Engineer: Which surface of the target does the binder cover, and what are the starting sequences?

Target, a Flavobacteriaceae beta-glucosidase (possibly just one domain): MSYTDYQYSNLKIKSKIDINDERFSVSLKVKNIGDMDGTEIVQLYMSPIDKASTQKPIQLKGFERVELKTGEEKILTFNVSPEQFVQYKNNKWIVESGKYQLKIGASSTDIRLEGVIELKGKDVILENGRDVFFTMNKTK

Starting nanobody: EVQLVESGGGLVQTGDSLRLSCAASGSTSSIVLSAWFRQAPGKQRELVARVWSSGSTDYADFAKVRFTISRDTAKQTVYLQMSSLRPEDTAVYYCAVIRRFTVYWGQGTQVTVSS

The two are predicted to dock like this:
Amino acid sequence: MSYTDYQYSNLKIKSKIDINDERFSVSLKVKNIGDMDGTEIVQLYMSPIDKASTQKPIQLKGFERVELKTGEEKILTFNVSPEQFVQYKNNKWIVESGKYQLKIGASSTDIRLEGVIELKGKDVILENGRDVFFTMNKTK
Amino acid sequence: EVQLVESGGGLVQTGDSLRLSCAASGSTSSIVLSAWFRQAPGKQRELVARVWSSGSTDYADFAKVRFTISRDTAKQTVYLQMSSLRPEDTAVYYCAVIRRFTVYWGQGTQVTVSS
Repeated sequence: MSYTDYQYSNLKIKSKIDINDERFSVSLKVKNIGDMDGTEIVQLYMSPIDKASTQKPIQLKGFERVELKTGEEKILTFNVSPEQFVQYKNNKWIVESGKYQLKIGASSTDIRLEGVIELKGKDVILENGRDVFFTMNKTK
Repeated sequence: EVQLVESGGGLVQTGDSLRLSCAASGSTSSIVLSAWFRQAPGKQRELVARVWSSGSTDYADFAKVRFTISRDTAKQTVYLQMSSLRPEDTAVYYCAVIRRFTVYWGQGTQVTVSS
């Protein structure tokens, strides 16, 4: 088997994000510390910390493919939208403010970096998120 | 703006299969989630299945074994493959997508399962 090893480090995120922001960045460094050139699929997971969730306990939110020669390192950046935290509860689509656990790893069971972000602001109920009657797919 | 058109519904017998389709058009970039819901007569609308932009899926308990959600990004179409249908699956099935903090809904397709 000629698998190689990767080191994840230098997680950079803002600790507080406006819940209405279109996107925010999560970055980290990945280094090939093994003896073989290779490709790593770096995965980003997120879950709420202090709230009941209707999503899985750990939910894949993004991934990036990186090719690294032995000894090489690169900076990876994930662009994430707060609306990716949306849940369907009480017959509405809602993005809840509060703290979320961020996890980065090679798989859901191989987590290498962890962090916490806070979505600041009031909870956001999505437009048309509670309308049970859908008249004619109207657009604005 | 996103327009959604559902198709594939109909009258079938207990045990049959159906595949529902939801074709999306318009401004379809940046969709974070696509989902199927259903609403039976006299009941509240309920989530059946959803697929995130990452490709990850979630299912309601009643759907986990019998239904599969999938996505064809080239066609901008989301599918719901339903198998082993039962009379209690009778409902109007709605497609939904989320883009830029807005939920877009289709007009629905009727599925009726006779005993």

Analyst: It covers a patch of target strand at Q59 to K61, the short helix around E83, the aromatic Y88 and W93, and the loop from L126 to G129. CDR2 meets the strand, CDR3 runs from helix to loop, and CDR1 and the framework help cover the aromatics. Numbering is sequential along each chain, with no antibody scheme. Every structure and outcome here is a computer prediction, not a measurement.

Engineer: What does I98→D do in CDR3?

Analyst: It is predicted to be severely damaging, so the start remains the working design. I98 rests against the target's V86, W93 and L126, whereas the mutant has no reliable pose. Burying a charge among those nonpolar side chains is probably too costly.

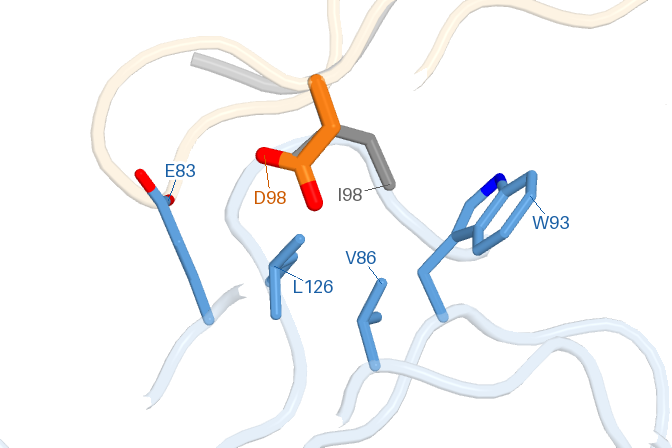
I98→D overlaid on the earlier pose near target V86, W93 and L126, with the old side chain gray, the new one orange and target residues blue. Only one of the repeated predictions is pictured each time, with dashes for its possible hydrogen bonds; some don't hold up in repeat predictions, and the text doesn't count them.

Engineer: How about S53→Y + S54→K + F101→H?

Analyst: Predicted binding is far weaker, and the mutant is dropped. S53 only grazes the target's Q84, but S54 hydrogen-bonds to its L60 backbone and F101 lies against its P82, E83 and L126. Lysine might be repelled by the target's K61, and histidine is more polar than phenylalanine, but no dependable pose emerges and the changes cannot be separated.

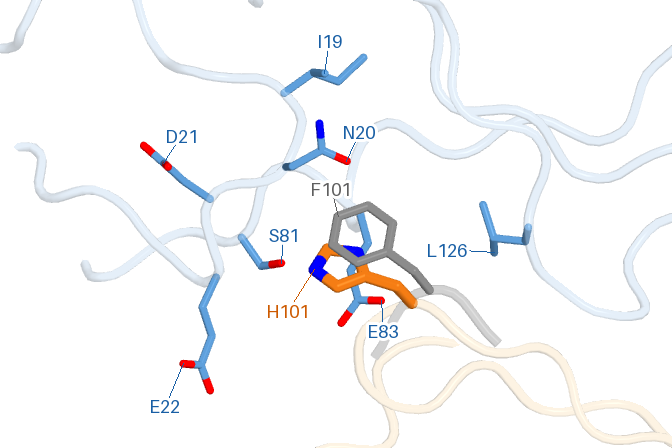
F101→H overlaid on the earlier pose near target I19, E22, E83 and L126.

Engineer: And S54→D alone, in CDR2?

Analyst: The modelled interaction gets weaker, so serine stays. It bonds to the target's L60 backbone and fits against L60 and K61, while aspartate merely brushes L60. The nearby lysine apparently cannot make up for losing a hydroxyl, which can donate a hydrogen bond where a carboxylate cannot.

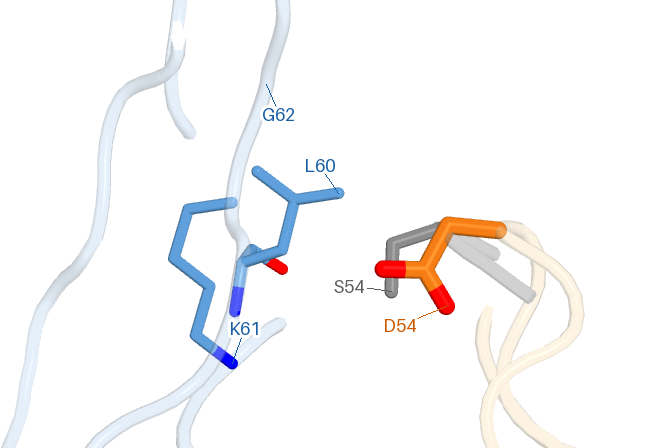
S54→D beside target L60, K61 and G62.

Engineer: What happens with W52→Q?

Analyst: This is predicted to boost binding and becomes the working design. Tryptophan leans on the target's Q59, Q84 and V86; glutamine instead hydrogen-bonds to Q59 and K61. This largely polar spot seems better served by an amide than a big ring. The binder's R50 also gains a bond to the target's V86 backbone.

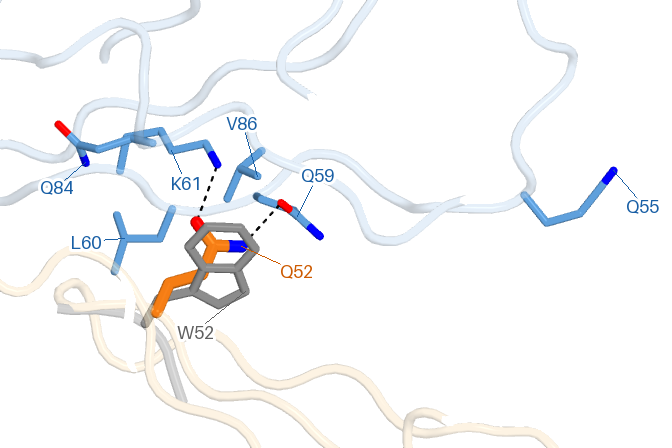
W52→Q among target Q59, K61, Q84 and V86.

Engineer: What about R50→Q + S54→T + V103→P?

Analyst: Predicted binding is stronger, and all three are carried forward. Q50 has no lasting contact, giving up arginine's bond to the target's V86 but removing a positive charge near its K56. T54 preserves serine's contacts. In CDR3, proline lacks a backbone NH and loses valine's main-chain bond to the target's E127, yet keeps that to G129 and adds packing against E127 and N128. The binder's W105 also settles onto the target's Y88 and W93. No single change can claim the credit.

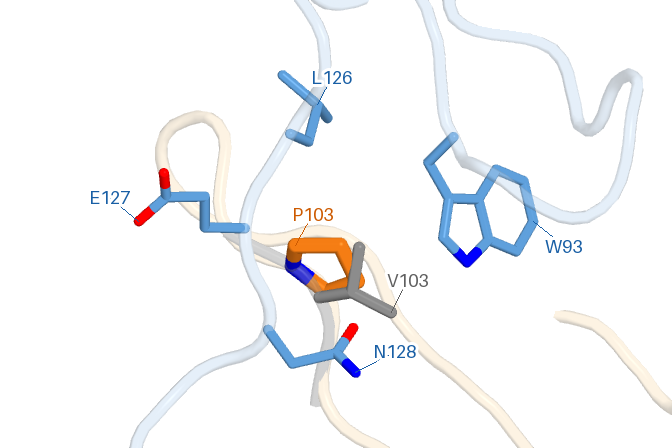
V103→P against target W93, L126, E127 and N128.

Engineer: How does T54→S + I98→N + F101→Y fare?

Analyst: It is predicted to diminish binding sharply, with no trustworthy pose, and is discarded. Serine at 54 has already made the same contacts as threonine, and tyrosine adds only a hydroxyl to the ring lying on the target's helix. I suspect N98, which again puts a polar group against the target's V86, W93 and L126, though this mutant doesn't isolate it.

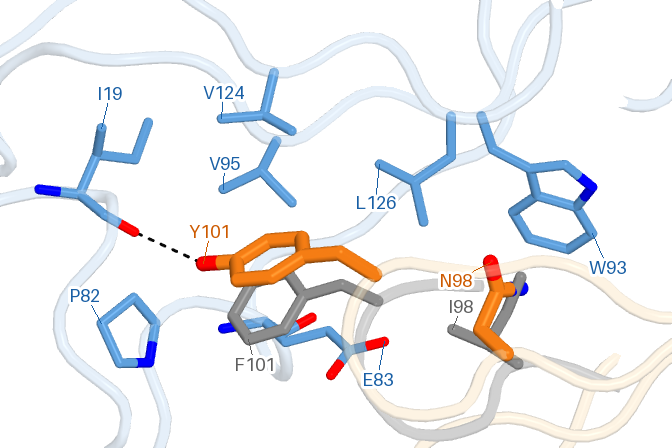
F101→Y and I98→N near target E83, W93, V95 and L126.

Engineer: And P103→F?

Analyst: The modelled interaction gets much weaker, so proline stays. Phenylalanine still touches the target's W93 and L126 and restores the main-chain bond to E127, but the binder shifts. Its L33 leaves the target's W93, F37 leaves Y88, and Q52 loses K61. A site that accommodates valine and proline may lack room for this ring.

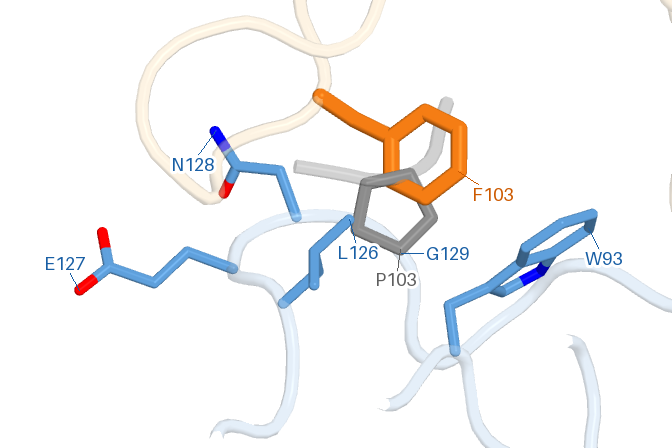
P103→F beside target W93 and the L126 to G129 loop.

Engineer: What does F101→W do?

Analyst: It is predicted to be advantageous and joins the working design. Tryptophan retains the packing on the target's P82 and E83 and the backbone's hydrogen bond to E83, while trading L126 for V95 and V124. The larger ring probably fills this nonpolar recess more fully. The binder's I98 now reaches E83 too.

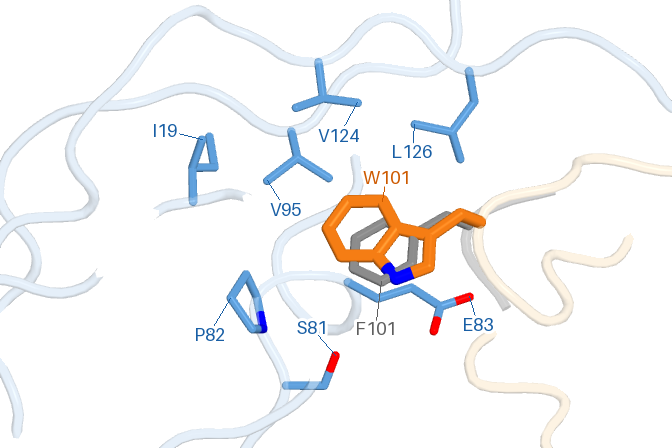
F101→W among target P82, E83, V95 and V124.

Engineer: How about D58→E in CDR2?

Analyst: This is predicted to be tolerated, with no real gain, and is not adopted. Aspartate hardly reaches the target's Q59, while the longer glutamate touches it and forms a hydrogen bond. That bond may simply replace one with water.

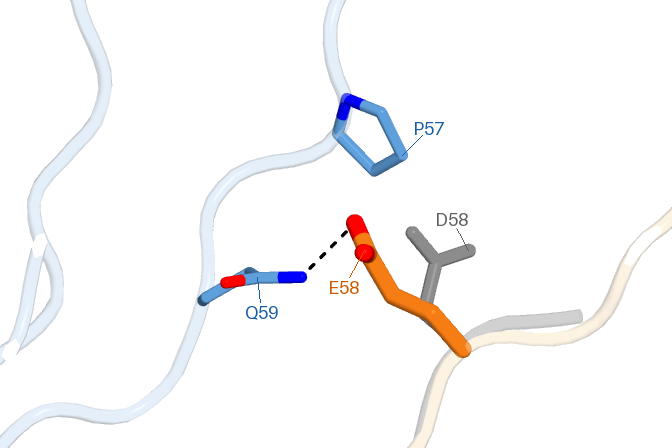
D58→E near target P57 and Q59.

Engineer: What comes of V32→T + I98→L + W101→Y?

Analyst: Predicted binding is weaker, and none is kept. T32 in CDR1 adds a hydrogen bond to the target's E83, L98 keeps the nonpolar contacts but loses E83, and Y101 bonds to the I19 backbone while leaving P82. The pose moves, separating the binder's Q52 from the target's Q59, and P103 from L126 and E127. Even conservative changes can apparently disturb the fit when combined.

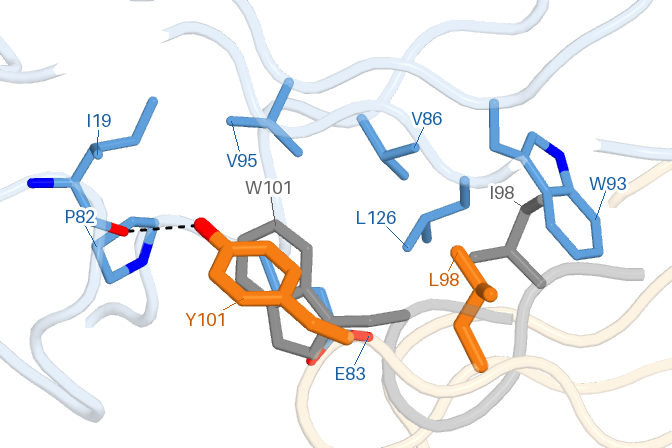
W101→Y and I98→L near target I19, E83, V86, W93 and L126.

Engineer: And S56→H in CDR2?

Analyst: Predicted binding is about the same, so the working design keeps serine. Histidine exchanges a hydrogen bond to the target's Q59 for packing against Q59 and L60, while the binder's D58 picks up a bond to Q59. The trade looks even.

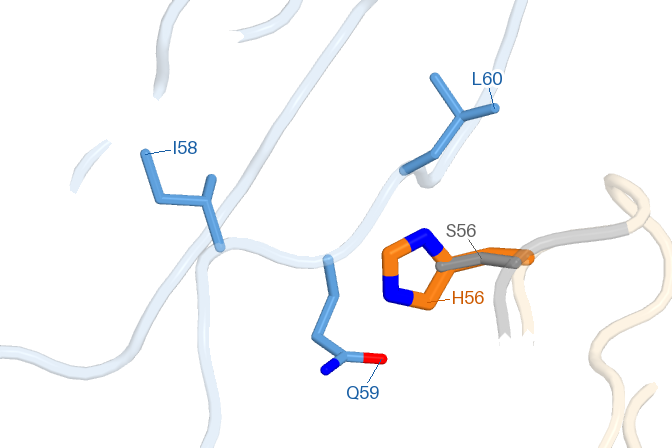
S56→H beside target I58, Q59 and L60.

Engineer: What about A35→Y in CDR1?

Analyst: That is predicted to be damaging, and alanine stays. Tyrosine presses against the target's W93, which alanine scarcely touches, but the binder's L33 loses W93 and Q52 loses its bond to the target's K61. The added bulk seems to displace useful contacts.

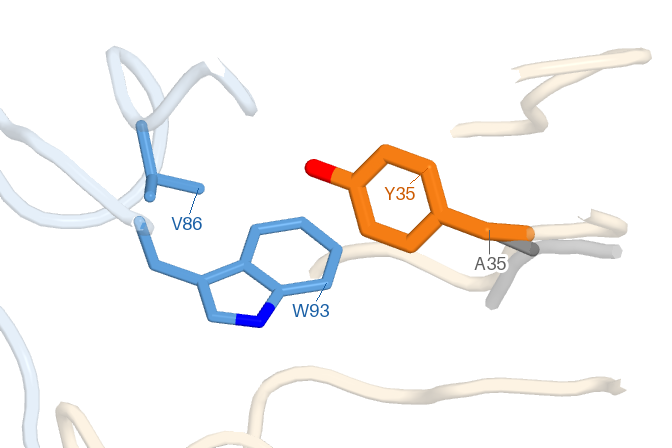
A35→Y near target V86 and W93.

Engineer: How does T54→N fare?

Analyst: The modelled interaction gets weaker, so threonine is retained. Asparagine still bonds to the target's L60 backbone but no longer nestles against L60 and K61, and the binder's Q52 loses its bonds to Q59 and K61. A hydrogen bond alone seems insufficient; a compact hydroxyl side chain probably lets CDR2 sit closer.

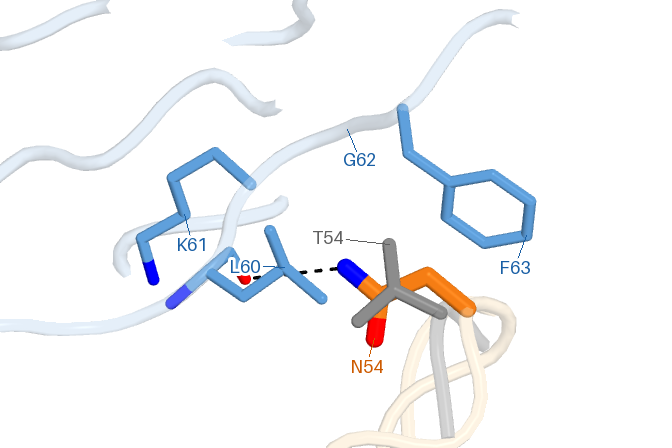
T54→N along target L60 to F63.

Engineer: What happens with V32→Y + T54→D + W101→L?

Analyst: Together they are predicted to diminish binding greatly and are set aside. Y32 extends from the target's E83 to Q84 and V86, but D54 again loses the L60 bond, and L101 no longer reaches P82, V95 or V124. The binder shifts, and its Q52 comes away from the strand. Aspartate was unfavorable alone and the smaller leucine probably adds to the loss, though their shares are unknown.

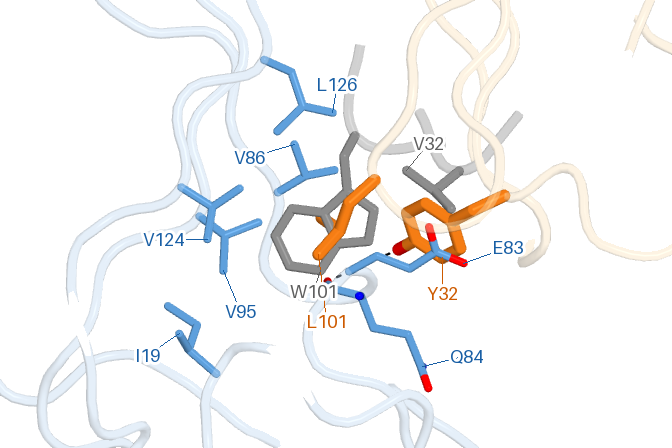
W101→L and V32→Y near target E83, Q84, V86, V95 and V124.

Engineer: And R100→K + P103→E + Y104→G?

Analyst: Predicted binding is much weaker, leaving the working design unchanged. K100 keeps the backbone's bond to the target's E83. E103 hydrogen-bonds to W93 but loses L126, E127 and the G129 bond, and G104 gives up tyrosine's contact with G129. The pose shifts, and the binder's W105 leaves the target's Y88, W93 and N128. A charge in proline's snug site and a more flexible backbone could both contribute.

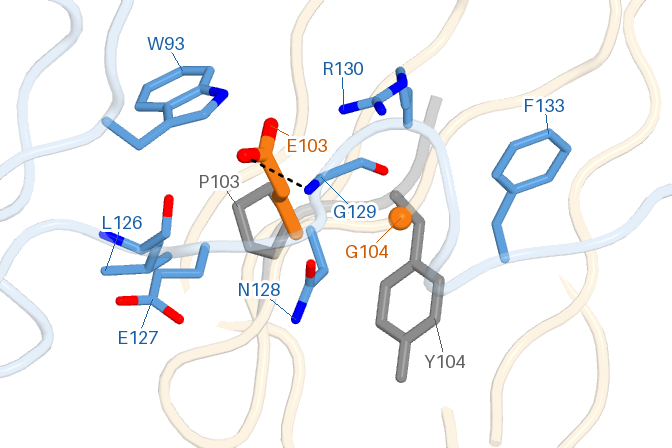
P103→E and Y104→G near target W93, L126 to R130 and F133.

Engineer: Which design comes out best overall?

Analyst: The one carrying R50→Q + W52→Q + S54→T + F101→W + V103→P. Its predicted binding is far stronger than the start's, and its interface is modelled with confidence.

Final nanobody: EVQLVESGGGLVQTGDSLRLSCAASGSTSSIVLSAWFRQAPGKQRELVAQVQSTGSTDYADFAKVRFTISRDTAKQTVYLQMSSLRPEDTAVYYCAVIRRWTPYWGQGTQVTVSS

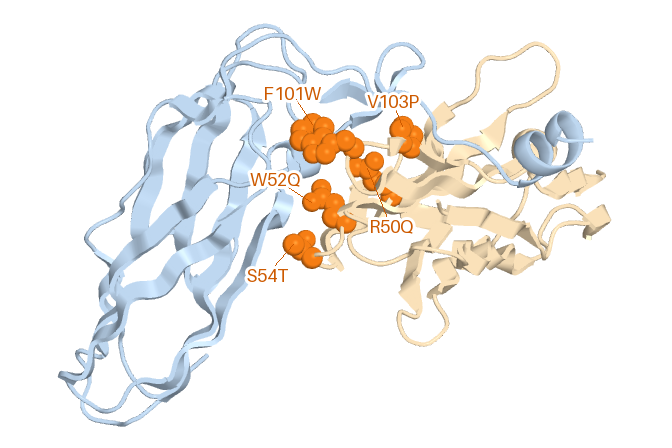
The final complex, with the target pale blue, the binder pale orange and side chains differing from the start as orange spheres.

Engineer: So what does this target want from a binder?

Analyst: The predictions favor a nonpolar core: isoleucine at binder position 98 against the target's V86, W93 and L126, tryptophan at 101 reaching V95 and V124, and a compact residue such as proline at 103. The binder's L33, F37 and W105 cover the target's exposed aromatics. Along the target's Q59 to K61 strand, they favor polar partners: glutamine at binder position 52 and threonine or serine at 54, with more freedom at 56 and 58. They disfavor charge at 98, aspartate or asparagine at 54, and bulky rings at 35 or 103, where new contacts come at the expense of existing ones.